The target is a DUF6916 domain-containing protein from Pseudomonadota: MSQIPTFEQFERQLGQPWTLRWDEGEGLAITLVEVAEGTAMNARYQCYDAVFAQPPGVQMPQHVYRLCSPEGDEWDVMLTPIGPDQEGDCHLLQALFHVKRPKPVGTHP

The starting binder is a nanobody, numbered sequentially along its chain: QLQLVESGGGLVQAGGSLRLSCTASGSALTMGWFRQGPGKEREFVAYIYVQNGTTLYADSVKGRFTISRDNAKNTLYLQMNSLKSEDTAVYYCAALSKSKGIFRYVWGKGTRVTVSS

Modelled complex:
Amino acid sequence: MSQIPTFEQFERQLGQPWTLRWDEGEGLAITLVEVAEGTAMNARYQCYDAVFAQPPGVQMPQHVYRLCSPEGDEWDVMLTPIGPDQEGDCHLLQALFHVKRPKPVGTHP
Amino acid sequence: QLQLVESGGGLVQAGGSLRLSCTASGSALTMGWFRQGPGKEREFVAYIYVQNGTTLYADSVKGRFTISRDNAKNTLYLQMNSLKSEDTAVYYCAALSKSKGIFRYVWGKGTRVTVSS
């Protein structure tokens, strides 16, 4: 049980509805639309991001949200609005991770 | 550019049924239905996630409405059963698309549904 979603957990559920909560309510269905690896500070670290599309007309602020996967896992994740170059109604949220890689069993570190 | 064309709206008595259709001219990540009743804000009705067919419904329509998609015809359907006067609205087909790296929602012109008592 990790404190953050792994890159594989995002990849496995690309294109699927995830749930965003911030209180005791039903939350908000958001769509995972991109998952990508980026450049980490060194080889012991992994950098990756996940981008979610919000429903039409929805613009949630930057906040630490309870993010729920389609498989029922939950994490507290900071999500940040990223610039709408769009004509106004598909707003995106980004989660960015820069974390130490787990040590793989039986492989080189 | 992705275009969406709805059909199937009309006048129906409470308790009756209608099926709405929406034909898409291209690919989408999600497709769905929204509606706007007289004097009300536009509200979510149902979504389908094209890749695996996962569906979502607003609580107000669960058990009465069914969203489905014919992949070969690129056509989205909304089967509306047990209609109530509160379902009176213009129904809009919507799709999430990605074109040239930009995500956008594309909308149909809408089709009117009137439920009489």
């Amino acid at each position: 049980m990790s404190q953050i979603p792994t890159f594989e957990q995002f990849e496995r559920q690309l294109g699927q509805p995830w749930t965003l909560r911030w209180d005791e309510g039903e939350g908000l269905a958001i769509t995972l639309v991109e998952v990508a690896e980026g450049t980490a500070m060194n080889a012991r670290y992994q950098c990756y991001d996940a981008v979610f599309a919000q429903p039409p007309g929805v613009q949630m602020p930057q906040h630490v949200y309870r993010l729920c996967s389609p498989e029922g896992d939950e994490w507290d994740v900071m999500l940040t609005p990223i610039g709408p170059d769009q004509e106004g109604d598909c707003h995106l949220l980004q989660a960015l991770f820069h974390v130490k890689r787990p040590k793989p069993v039986g492989t080189h570190p | 550019q992705l275009q969406l064309v709805e059909s199937g709206g009309g006048l129906v008595q409470a308790g009756g049924s209608l099926r709405l259709s929406c034909t898409a001219s291209g690919s989408a990540l999600t497709m769905g239905w929204f509606r706007q009743g007289p004097g009300k804000e536009r509200e979510f009705v149902a979504y389908i996630y094209v890749q695996n067919g996962t569906t979502l419904y607003a609580d107000s329509v669960k058990g009465r409405f069914t969203i489905s998609r014919d992949n070969a015809k690129n056509t989205l359907y909304l089967q509306m059963n047990s209609l109530k006067s509160e379902d009176t609205a213009v129904y809009y087909c919507a799709a999430l698309s990605k074109s040239k790296g930009i995500f956008r929602y594309v909308w149909g012109k809408g089709t009117r549904v009137t439920v009489s008592s």

All structures and outcomes described here are computed predictions, and none has been measured in the laboratory.

## Candidate 1: Y47M

The binder's Y47, at the approach to CDR2, only grazes the target's P56. Swapping it for methionine gives a better predicted binder, which becomes the best design so far. M47 has no lasting contact with the target, so the contacts do not explain the gain.

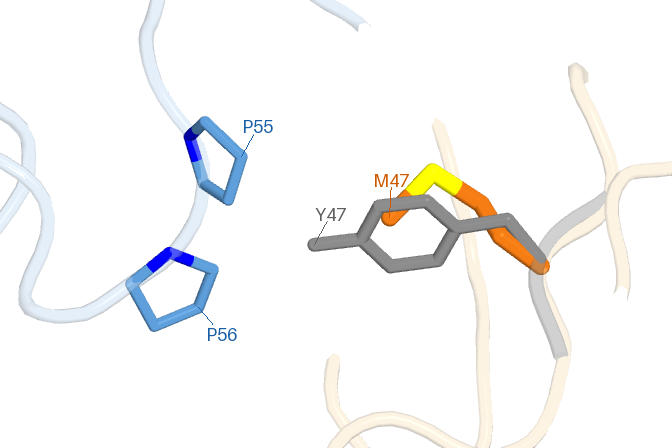
Y47M near the target's P55 and P56, with the old side chain in gray, the new one in orange and target residues in blue. The close-ups each come from a single predicted structure, whose polar contacts are dashed; some don't hold up in repeat predictions, and the text doesn't count them.

## Candidate 2: T30D

T30, in the binder's CDR1, brushes T31 on a target strand. With aspartate here, the candidate is a far poorer predicted binder, and threonine stays. No reliable binding pose emerges, possibly because a carboxylate is costly to strip of water against this uncharged residue.

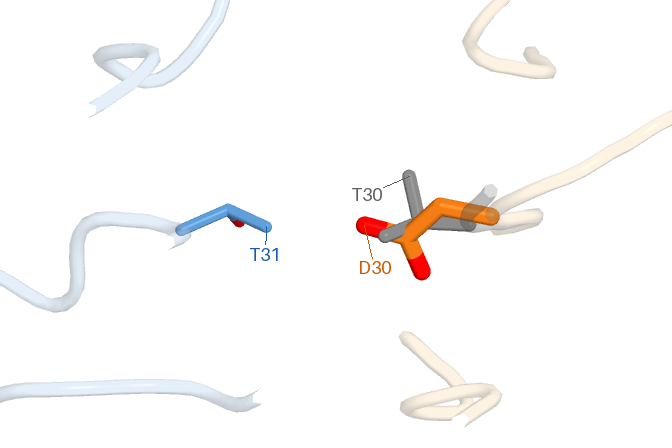
T30D, laid onto the earlier design's pose, beside the target's T31.

## Candidate 3: N52G

This swap removes a CDR2 side chain that hydrogen-bonds to the target's Q16. The result is a better predicted binder, and N52G is carried forward.

G52 makes no stable target contact, and the binder's T54 also loses its hydrogen bond to Q16, which now bonds to the backbone of the binder's Q51. The binder's D59 also ceases to lie near the target's similarly charged E26. Glycine may let the loop bend so that its backbone takes over from the side chains.

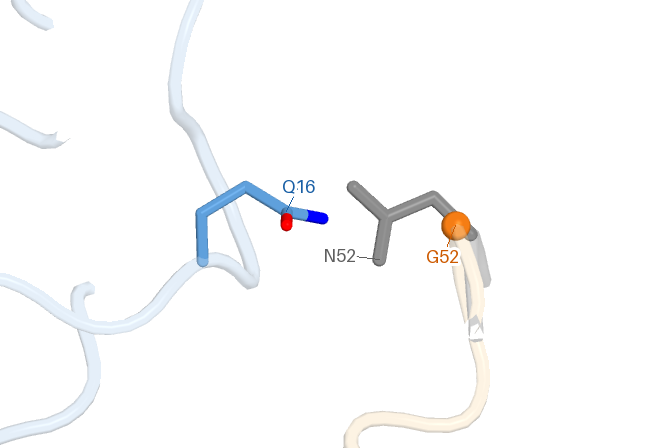
N52G beside the target's Q16.

## Candidate 4: L96T

L96, early in the binder's CDR3, lightly touches the target's V33, A53 and C90. Threonine makes a much poorer predicted binder and is not kept. The complex has no dependable pose. Leucine may fill nonpolar space or support CDR3 in a way that a shorter, more polar side chain cannot.

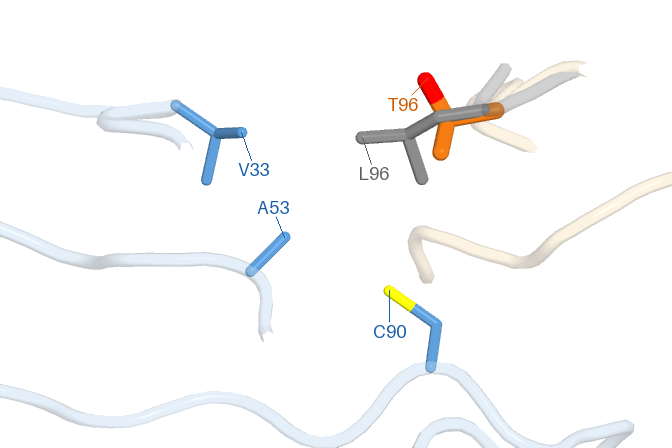
L96T, superimposed on the earlier design's pose, with the target's V33, A53 and C90.

## Candidate 5: Q51F

The binder's Q51, in CDR2, bonds to the target's Q16 through its backbone. The phenylalanine candidate is a far poorer predicted binder, so Q51 remains. Its placement on the target is uncertain. Phenylalanine has the same backbone groups, which suggests that the bulky ring disturbs the loop or its fit.

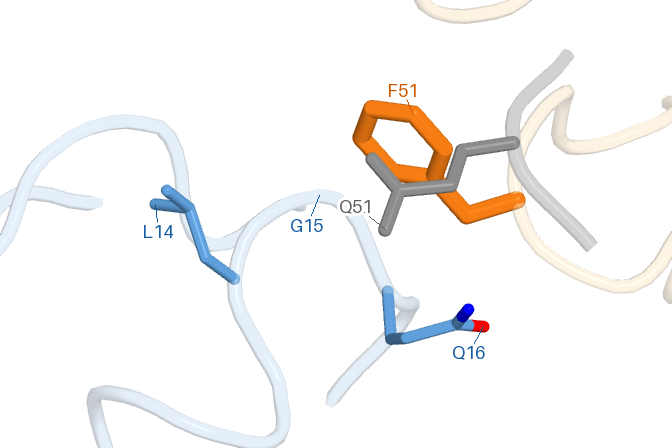
Q51F with the target's L14, G15 and Q16.

## Candidate 6: T54W

Further along CDR2, T54 rests against the target's P17. Swapping in tryptophan yields a poorer predicted binder, leaving the best design so far unchanged. W54 still meets P17 and adds a hydrogen bond to the target's Q16, so the loss is not evident from the contacts. An extra bond need not mean a better design.

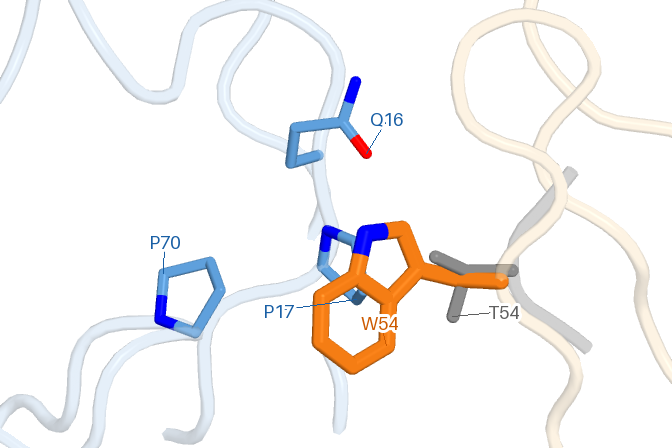
T54W with the target's Q16, P17 and P70.

## Candidate 7: Y105Q

The binder's Y105, in CDR3, lies against the target loop residues P55, P56, D89 and C90 and hydrogen-bonds to the target's backbone at Q54. With glutamine in its place, the design is a much poorer predicted binder and is set aside. No convincing pose is found. Glutamine can form hydrogen bonds, but probably cannot replace the broad ring between these loops.

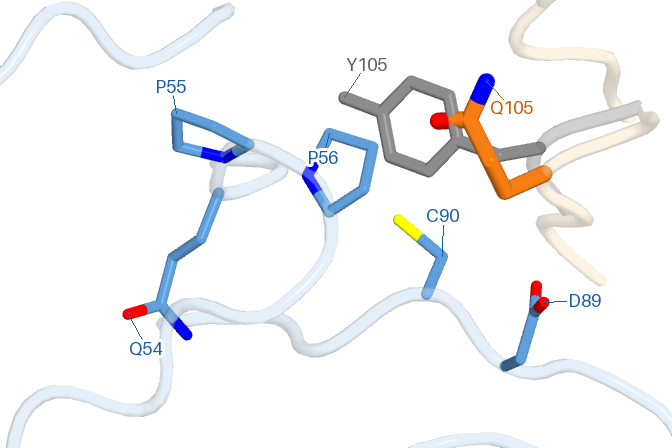
Y105Q among the target's Q54, P55, P56, D89 and C90.

## Candidate 8: Y49V

Y49, in CDR2, lies across the target strand residues Q16, P17 and T31, and hydrogen-bonds to T31. A far poorer predicted binder results from the swap to valine, and tyrosine is retained. The candidate has no well-defined pose, plausibly because valine is too short to span the patch and lacks a hydroxyl.

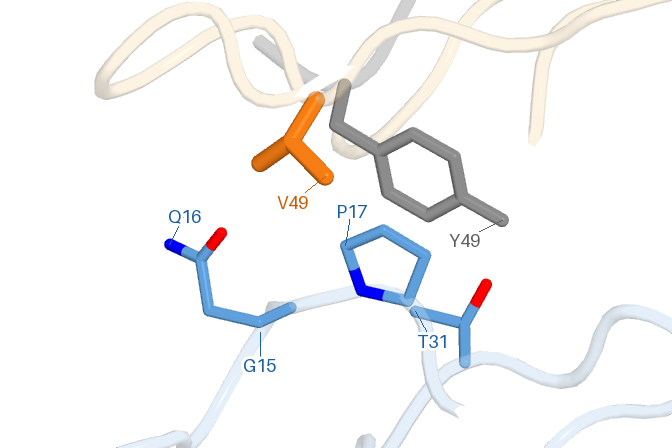
Y49V with the target's G15, Q16, P17 and T31.

## Candidate 9: T30L

The binder's T30, still in glancing contact with the target's T31, is swapped for leucine. This candidate is a better predicted binder and takes over as the best design so far.

L30 now sits snugly on T31, although the binder's I102 loses its contact with the target's D85. Taken with T30D, the result suggests that this spot suits a longer nonpolar side chain, which can reach the target's surface without burying a charge.

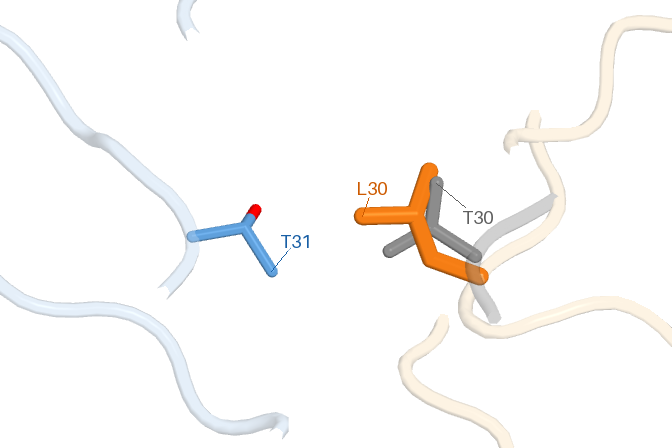
T30L beside the target's T31.

## Candidate 10: F103L

F103, in CDR3, presses on the target strand residues V33, E34 and L92. Leucine here gives a much poorer predicted binder, and the swap is dropped.

L103 meets the target's V33, C90 and L92 but not E34, and neighboring contacts rearrange. The binder's L96 settles on C90, its R104 bonds to the target's E87 backbone, and its Y105 trades packing on the target's D89 for a backbone hydrogen bond to it. Meanwhile, the binder's K98 loses its salt bridge to E34, and its W107 loses a hydrogen bond to D89. The aromatic ring seems to hold CDR3 in a more favorable arrangement.

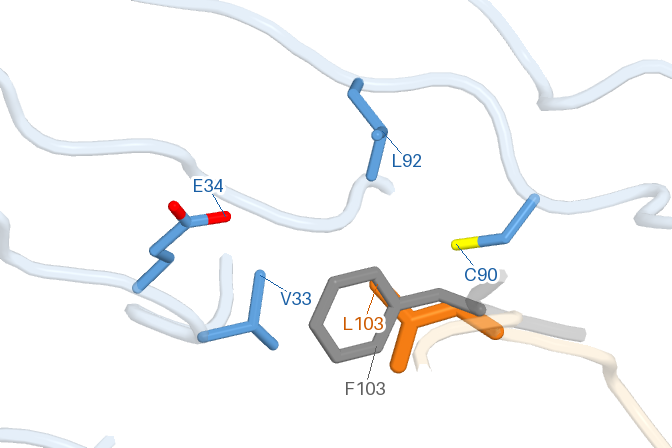
F103L with the target's V33, E34, C90 and L92.

## Candidate 11: Y105A

Alanine removes the ring and hydroxyl of the binder's Y105, which engages the target's Q54, P55, P56, D89 and C90. The candidate is a far poorer predicted binder and goes no further. It cannot be placed reliably, presumably because a methyl group leaves the space between the target loops unfilled.

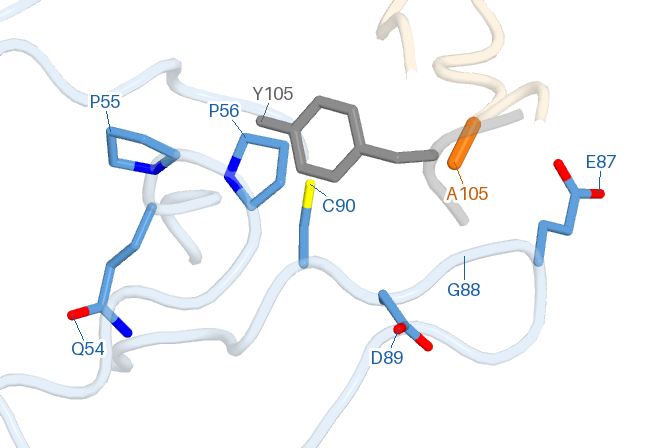
Y105A with the target's Q54 to P56 and E87 to C90.

## Candidate 12: Y105D

The same binder tyrosine, which links the target's P55–P56 and D89–C90 loops, is swapped for aspartate. This too is a far poorer predicted binder, so Y105 stays. Again there is no trustworthy pose. Repulsion from the target's D89 may contribute, but the glutamine and alanine results point to loss of the tyrosine as the shared cause.

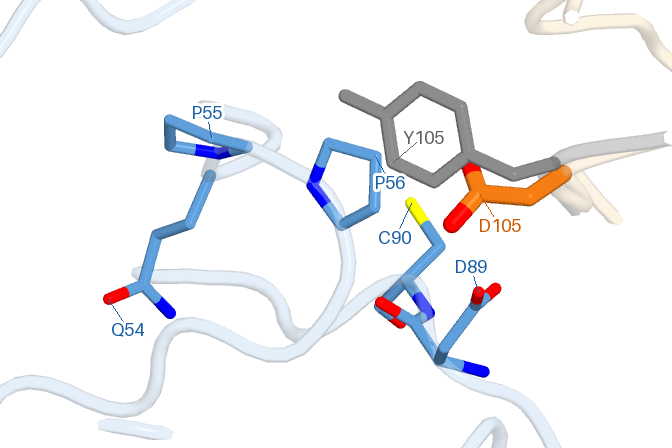
Y105D, laid onto the earlier design's pose, with the target's Q54, P55, P56, D89 and C90.

## Candidate 13: Y49F

This swap removes only the hydroxyl from the binder's Y49, which covers the target's Q16, P17 and T31 and bonds to T31. It produces a much poorer predicted binder and is not adopted. F49 still rests on P17 and T31, but the hydrogen bond and the Q16 contact are gone. The hydroxyl therefore appears important, perhaps because it also positions the ring.

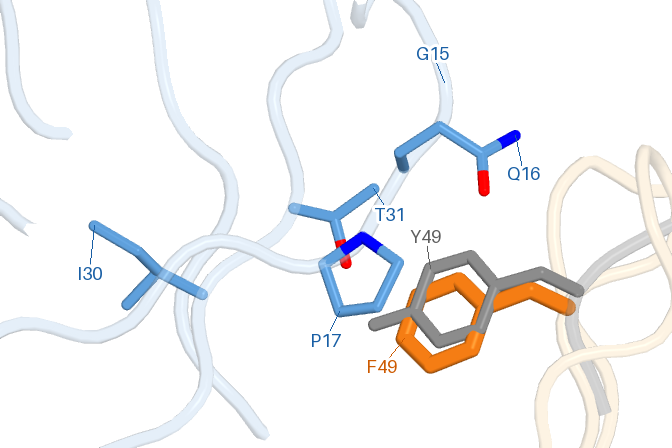
Y49F with the target's G15, Q16, P17, I30 and T31.

## Candidate 14: R104Y

R104, in CDR3, forms a salt bridge with the target's E87. Tyrosine turns the design into a far poorer predicted binder, and arginine is kept. The binding pose is unresolved, and a likely reason is that a neutral ring cannot sustain the charge pairing.

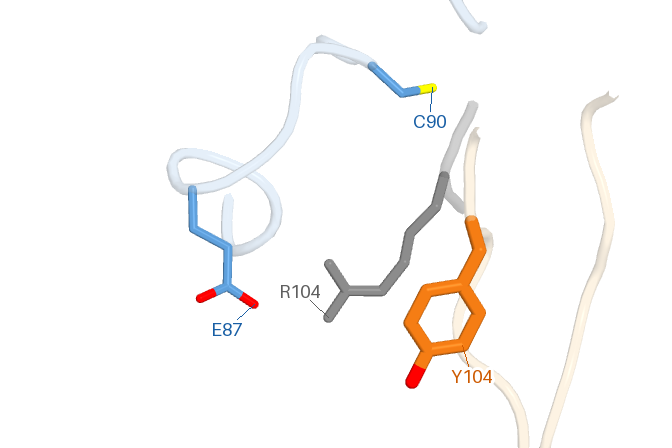
R104Y, superimposed on the earlier design's pose, with the target's E87 and C90.

## Candidate 15: K98R

K98, also in CDR3, pairs with the target's E34 in a salt bridge. The arginine version is a poorer predicted binder, so lysine remains. R98 only skims E34, and the binder's F103 loses its contact with that residue too. Since the charge is preserved, the larger, flat guanidinium group probably fits less well here.

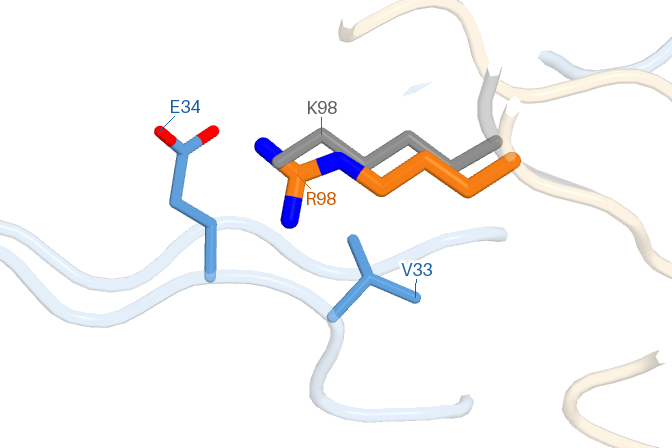
K98R beside the target's V33 and E34.

## Candidate 16: F103W

The binder's F103, lying on the target's V33, E34 and L92, is swapped for tryptophan. The outcome is a better predicted binder, and the swap is kept.

W103 no longer lies against L92, but stays on V33 and hydrogen-bonds to E34. Elsewhere, the binder's L29 gains contact with the target's G15 and T31, and the binder's L96 also reaches T31. The indole plausibly suits this mixed patch by offering an aromatic face to valine and an NH donor to glutamate.

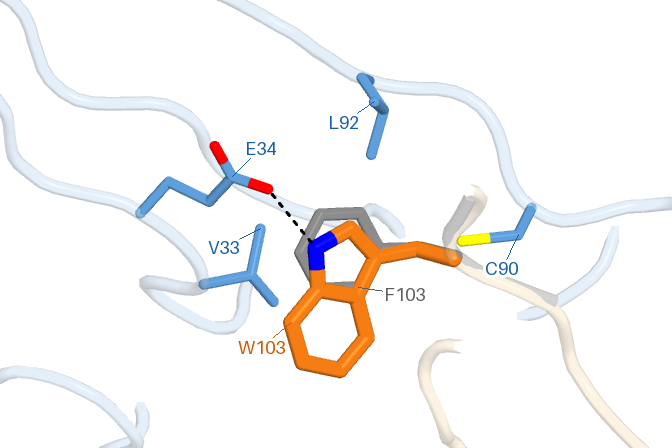
F103W with the target's V33, E34, C90 and L92.

## The resulting design

Candidate 16 is the best design overall. It carries T30L, Y47M, N52G and F103W, and is a far better predicted binder than the start, with a confidently modelled interface.

Its sequence is: QLQLVESGGGLVQAGGSLRLSCTASGSALLMGWFRQGPGKEREFVAMIYVQGGTTLYADSVKGRFTISRDNAKNTLYLQMNSLKSEDTAVYYCAALSKSKGIWRYVWGKGTRVTVSS

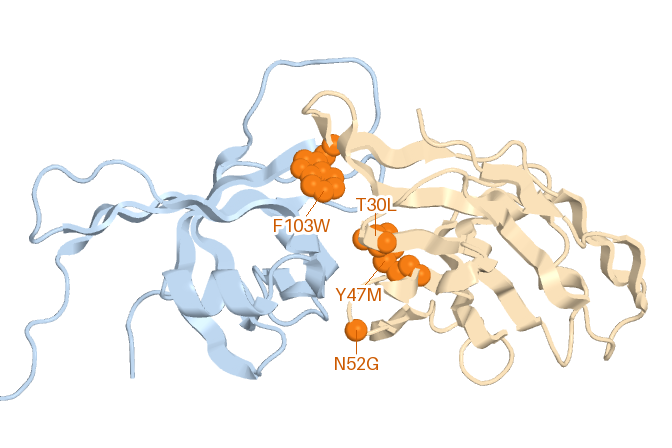
The whole final complex, with the target in pale blue, the binder in pale orange and the side chains that differ from the start as orange spheres.

## What this target wants from a binder

The predictions favor an interface carried by aromatic side chains that also form hydrogen bonds. The binder's Y49 covers the target's Q16, P17 and T31, its W103 meets the target's V33 and E34, and its Y105 bridges the target loops around P56 and C90. The binder's F34 and W107 add packing on P56.

Positive charges complement the target's acidic residues. Lysine is preferred to arginine at binder position 98, opposite the target's E34, and the binder's R42 pairs with the target's D89 in the final model. Arginine is favored over tyrosine at binder position 104, although its salt bridge is not among the final contacts.

At the binder's supporting positions, the predictions favor leucine at 30 and 96, both against the target's T31, along with methionine at 47 and glycine at 52. They disfavor aspartate at 30, threonine at 96, bulky rings at 51 and 54, and loss of the ring at 49, 103 or 105. Even swaps as conservative as Y49F and K98R are expected to weaken binding.